An aspartate on a helix of the very-short-patch-repair endonuclease from Prevotellaceae sits where both chains of an antibody Fv meet the target. Around it lie other acidic residues and a patch of hydrophobic side chains.

Target sequence: MLPTRISNLIYSKEQRQQLRKEATPAERILWRHLQKRQVEGLKFRRQHGISLYVLDFYCPEIKLCIEADGAVHDTPEAREHDLERTRLLESNGIKVIRFRNEEIENNIEDVIQVIRKVARDRLAHAGIHPEKP

Starting Fv: VH: QVQLQQSGPRLVRPSQTLSLTCAISGDSVSSTGATWSWIRQSPSRGLEWLGRTSLFGKWRNYYAVSVKSRITVNPDTSRNQFTLQLNSVTPEDTALYYCARRGSPKDGSFYFAYWGQGTLVTVSS VL: QSALTQPASVSGSPGQSITISCTGTSSDIDAYDFVSWYQQHPDKAPKVLLYDVSKRPSGVSSRFSGSKSGNTASLTISGLQAEDQADYHCSSYDIARGWVFGGGTKLTVL

Every structure and binding outcome here is computed rather than measured. HC and LC mark the binder's heavy and light chains, each numbered sequentially, and residues with no chain label belong to the target.

That aspartate is D110. In the starting model, it forms salt bridges with HC R52 and HC R102 and a hydrogen bond with LC Y93. Each step compares a variant with the parent, the best design up to that point.

## Step 1: LC I95→Y

With LC I95→Y installed, the Fv is predicted to be a far inferior binder. The CDR-L3 isoleucine nestles against F99, E103, D110 and V111, whereas the tyrosine variant cannot be placed reliably. Its ring is probably too bulky for this space.

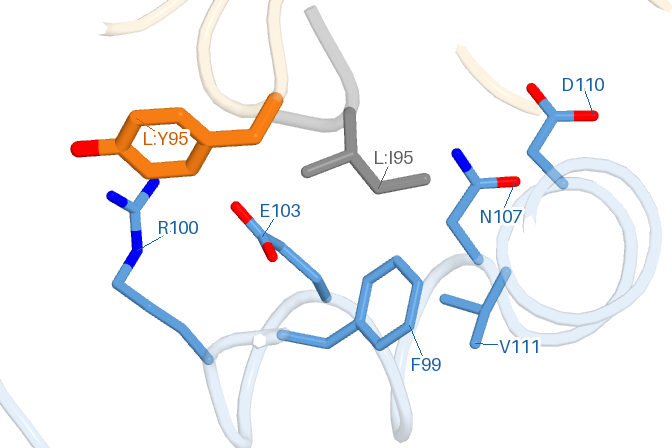
LC I95→Y overlaid on the parent's pose near F99, E103, D110 and V111, with the old side chain gray, the new one orange and target residues blue. Dashes in these pictures mark polar contacts in a single prediction; the text goes by what most predictions agree on, which may be fewer bonds.

## Step 2: HC S54→Y and HC F56→N

CDR-H2 is changed by HC S54→Y and HC F56→N, and predicted binding suffers. In the parent, the serine hydrogen-bonds to E109 and the phenylalanine lies against H33, I108, E109 and I112. The variant's pose is uncertain, and either change could be responsible.

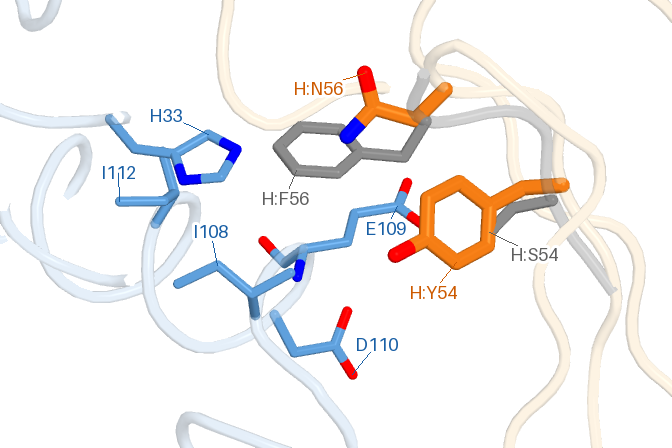
HC S54→Y and HC F56→N on the parent's pose, beside H33, I108, E109 and I112.

## Step 3: HC L55→Y and HC K106→R

Making HC L55→Y and HC K106→R is expected to compromise binding. The CDR-H2 leucine has no consistent target contact, while the CDR-H3 lysine reaches R120 through a backbone hydrogen bond. No dependable pose emerges, and these contacts don't explain why.

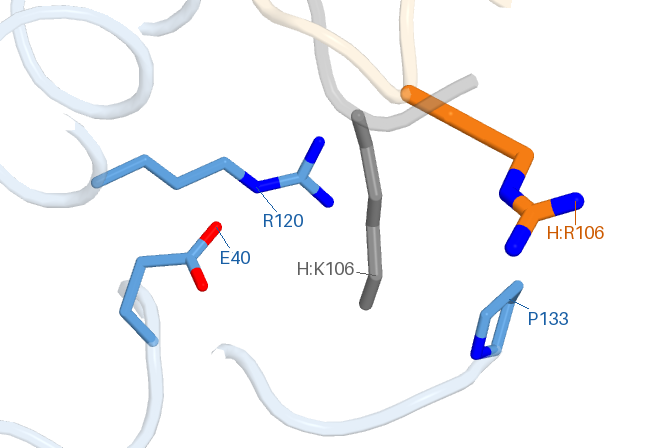
HC K106→R with E40, R120 and P133.

## Step 4: HC S54→F

When HC S54→F is introduced alone, modelled binding is greatly weakened. Phenylalanine lacks the hydroxyl that serine can offer E109, and the Fv no longer docks convincingly. Together with step 2, this suggests that a large ring is a poor fit here.

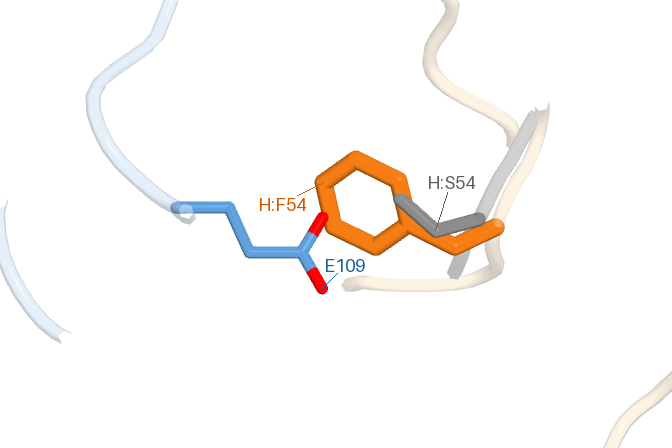
HC S54→F beside E109, overlaid on the parent's pose.

## Step 5: LC A96→S

With LC A96→S in place, the prediction is a superior binder. The CDR-L3 alanine simply rests against E103, while serine hydrogen-bonds to it. A hydroxyl plausibly suits this spot because it gives the carboxylate a partner with little added bulk. This variant becomes the parent.

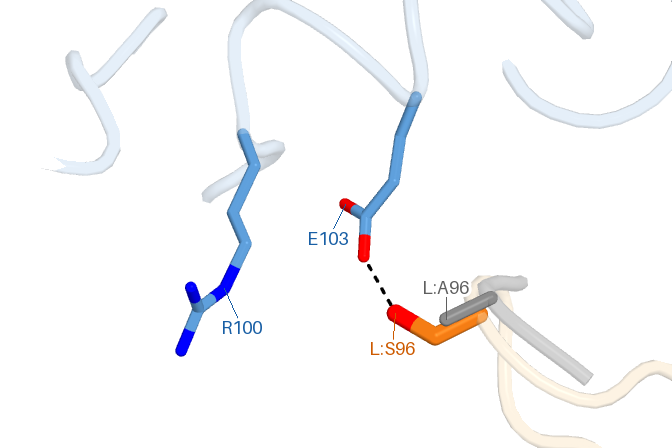
LC A96→S with R100 and E103.

## Step 6: HC T35→V and HC R60→H

The parent takes on HC T35→V and HC R60→H, and a large predicted impairment follows. The CDR-H1 threonine only grazes E109, as the CDR-H2 arginine does I108 and E109. Such light contacts don't account for the variant's failure to settle on the target.

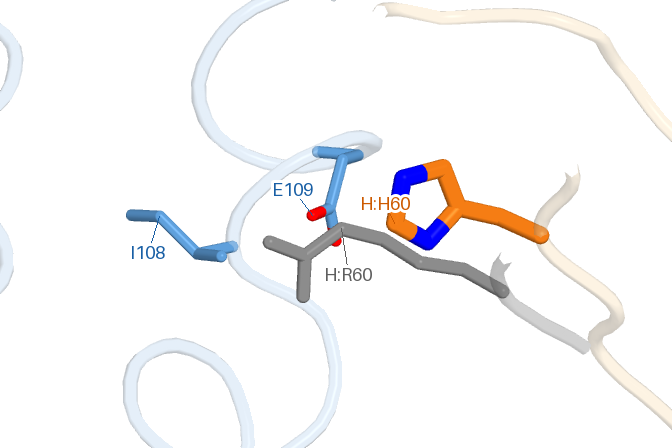
HC R60→H near I108 and E109.

## Step 7: LC I95→L

If LC I95→L is made, binding is expected to improve greatly. Leucine keeps isoleucine's contacts with F99, E103, D110 and V111, reaches V114, and adds a backbone hydrogen bond to N107. Elsewhere, HC F110 gains packing against D110 while HC P105 loses it against Q113.

The two side chains are isomers, so shape is the likely cause: branching farther from the backbone may fit this patch better. The leucine is carried forward.

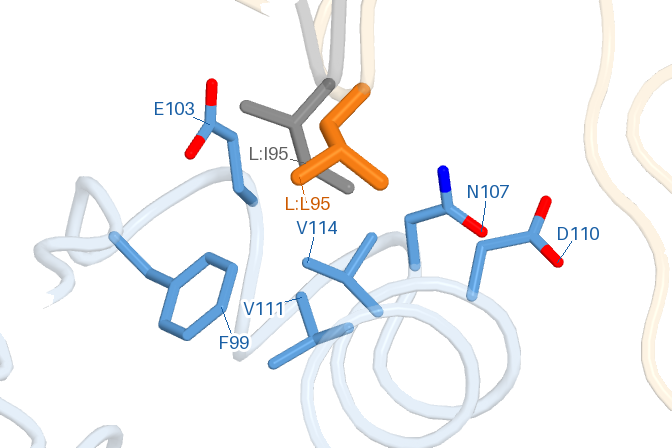
LC I95→L among F99, E103, N107, D110, V111 and V114.

## Step 8: LC F34→I and LC L95→G

When LC F34→I and LC L95→G enter the parent, computed binding falls sharply. In CDR-L1, isoleucine retains the V114 contact and adds K117, but the glycine merely brushes R98, F99, R100 and E103.

The pose shifts. Despite some new contacts, HC F56 leaves I112, HC F110 leaves D110, and LC Y93 loses its hydrogen bond to D110. The missing leucine is a plausible cause, though the pair doesn't isolate it.

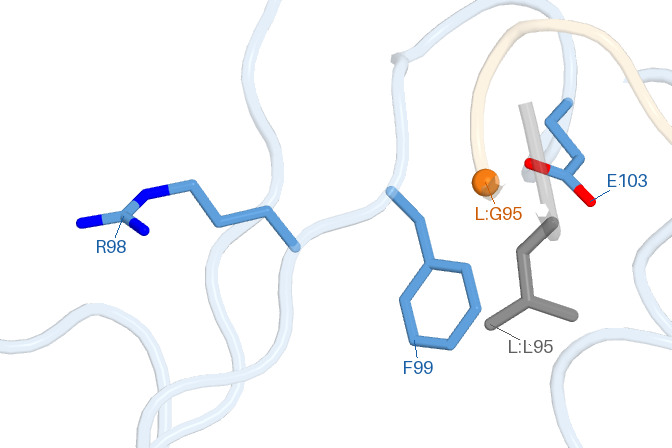
LC L95→G near R98, F99 and E103, with the parent laid onto the new pose.

## Step 9: HC R52→Q

With HC R52→Q installed, the Fv models as a much poorer binder. The CDR-H2 arginine hydrogen-bonds to N107 and forms a salt bridge with D110, whereas glutamine offers only a hydrogen bond to D110. Positive charge appears to matter beside this acidic stretch, and a salt bridge gained between LC D52 and K117 does not compensate.

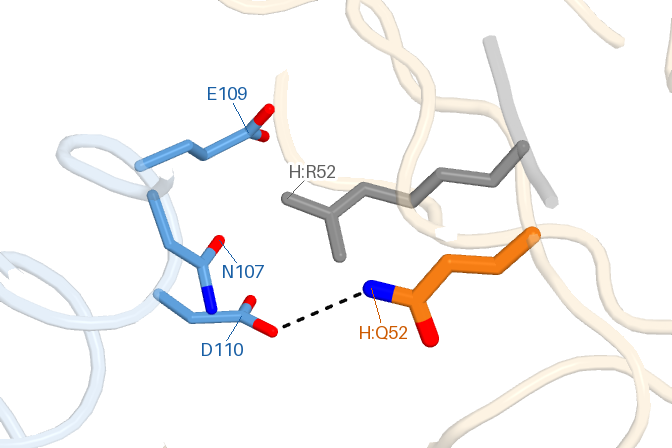
HC R52→Q with N107, E109 and D110.

## Step 10: LC L95→N

The change is LC L95→N, and the predicted result is severely impaired binding. Leucine's fit against F99, V111, V114 and their neighbors gives way to an unresolved pose. Asparagine has a similar outline but is polar, which suggests that this position needs hydrophobic character as well as shape.

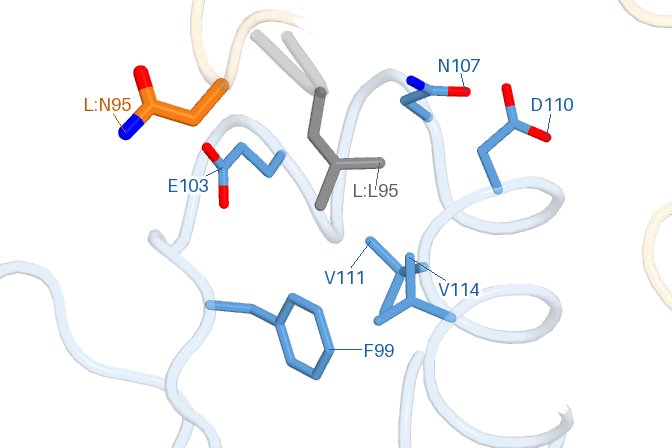
LC L95→N on the parent's pose, near F99, N107, V111 and V114.

## Step 11: HC T35→N and LC F34→L

Making HC T35→N and LC F34→L together is expected to improve binding. The asparagine skims E109 just as threonine does, while the leucine leans on K117 in place of phenylalanine's contact with V114.

HC F110 now packs against V114, and LC Y32 gains contact with I97 and a hydrogen bond to the R98 backbone. The smaller leucine may let its neighbors settle closer, but neither change is tested alone. Both pass into the new parent.

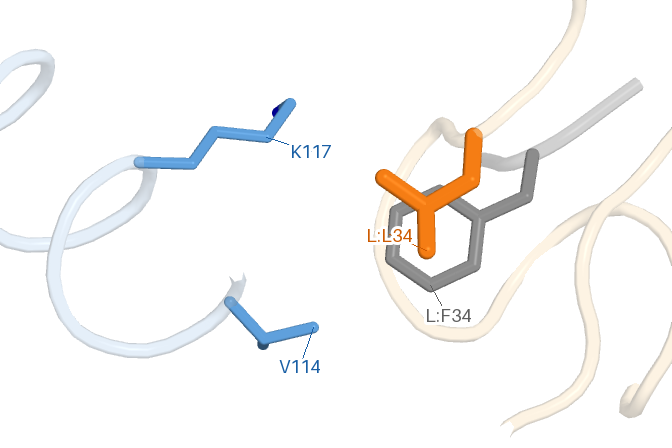
LC F34→L with V114 and K117.

## Step 12: HC P105→S and LC L34→Y

When HC P105→S and LC L34→Y are introduced, predicted binding is far weaker. In the parent, the CDR-H3 proline's backbone hydrogen-bonds to R120 and the leucine meets K117. The variant docks differently, with serine bonded to the E105 backbone and tyrosine lying against R32 and H33, hydrogen-bonding to the latter. A looser loop, a bulkier ring or both could be the cause.

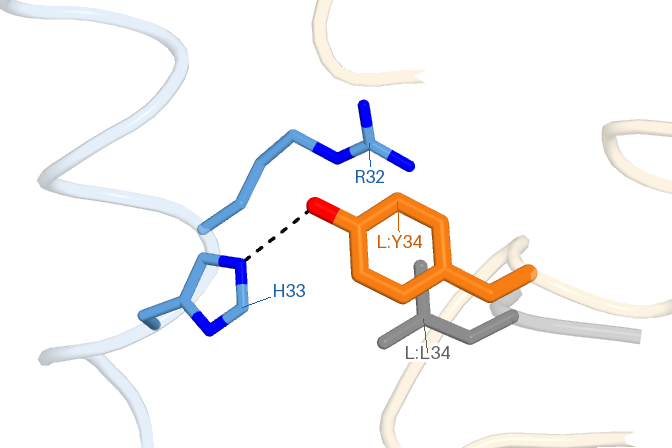
LC L34→Y near R32 and H33, with the parent laid onto the new pose.

## Step 13: LC Y93→E

With LC Y93→E, the Fv is predicted to bind far less well. The CDR-L3 tyrosine hydrogen-bonds to N107 and D110 and also packs against D110. Glutamate would put negative charge beside that aspartate, and repulsion may explain why the variant adopts another pose. Even there, it sits close to the like-charged E109.

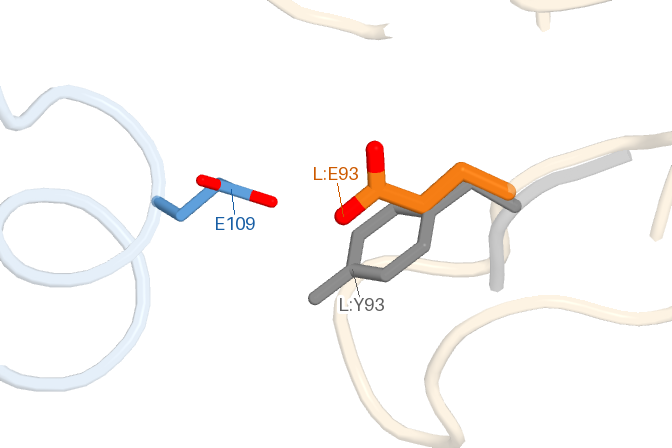
LC Y93→E beside E109, with the parent laid onto the new pose.

## Step 14: HC S54→D and LC K55→G

The Fv is changed by HC S54→D and LC K55→G, and modelled binding declines. The serine's hydrogen bond to E109 and the CDR-L2 lysine's faint touch on D121 both disappear, with no steady contacts replacing them. HC R52 also loses a salt bridge to E109, and HC F56 comes away from H33 and I112. Aspartate may be repelling E109, although the glycine could contribute too.

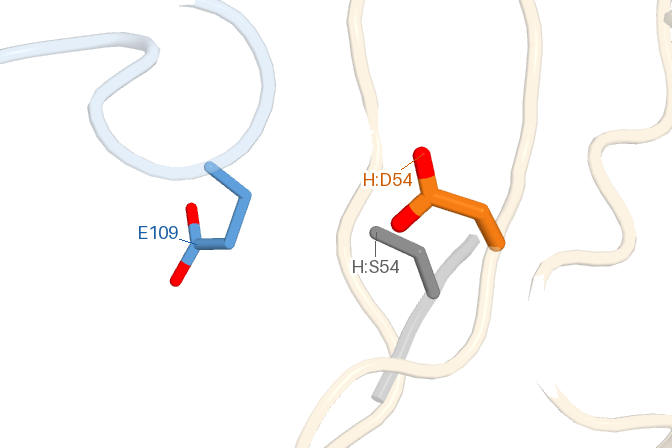
HC S54→D with E109.

## Step 15: LC K55→R

If LC K55→R is made, expected binding is essentially untouched. Both side chains are positive and make only glancing contact with D121, which probably explains why the swap matters so little. The parent stays as it is.

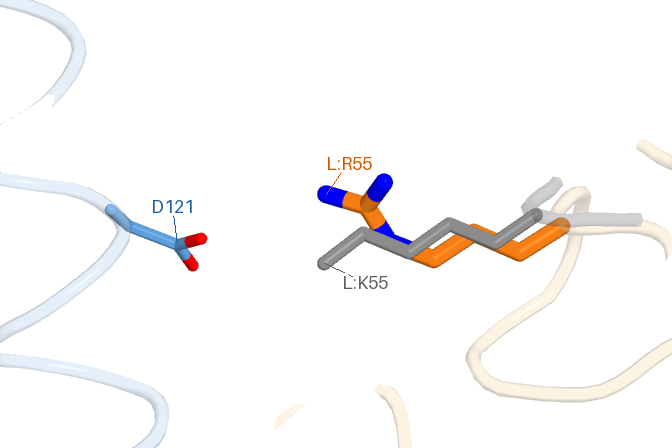
LC K55→R with D121.

## What this target wants

The best design is the step 11 variant, which carries HC T35→N, LC F34→L, LC I95→L and LC A96→S. It is predicted to bind far better than the start, and its interface is modelled with confidence.

Final Fv: VH: QVQLQQSGPRLVRPSQTLSLTCAISGDSVSSTGANWSWIRQSPSRGLEWLGRTSLFGKWRNYYAVSVKSRITVNPDTSRNQFTLQLNSVTPEDTALYYCARRGSPKDGSFYFAYWGQGTLVTVSS VL: QSALTQPASVSGSPGQSITISCTGTSSDIDAYDLVSWYQQHPDKAPKVLLYDVSKRPSGVSSRFSGSKSGNTASLTISGLQAEDQADYHCSSYDLSRGWVFGGGTKLTVL

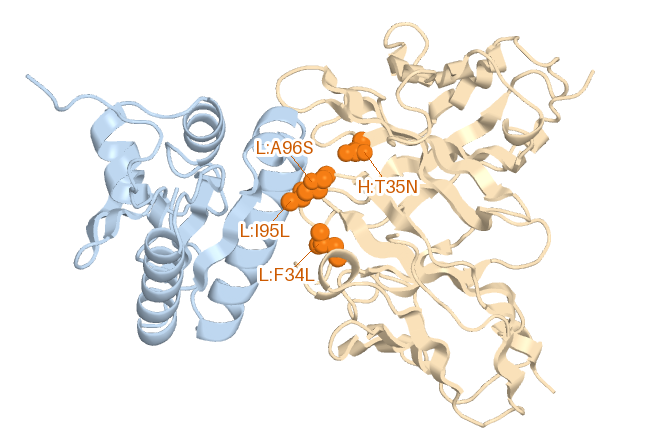
The final complex, with the target pale blue, the binder pale orange and side chains that differ from the start shown as orange spheres.

The predictions favor positive charge and hydrogen-bond donors around N107, E109 and D110: arginine at HC 52, serine at HC 54 and tyrosine at LC 93. For the patch of F99, V111 and V114, they favor a medium-sized aliphatic residue at LC 95, with leucine well ahead of isoleucine. Next door, a small hydroxyl at LC 96 serves E103.

HC F56, HC F110 and LC Y32 supply aromatic packing, and HC R102 pairs with D110, though none is tested on its own. Leucine at LC 34 and asparagine at HC 35 are supported only as a pair.

The models argue against a ring or a polar amide at LC 95, a ring at HC 54, loss of charge at HC 52 and an acid at LC 93. Glycine at LC 95 and aspartate at HC 54 also look unfavorable, on the weaker evidence of paired changes.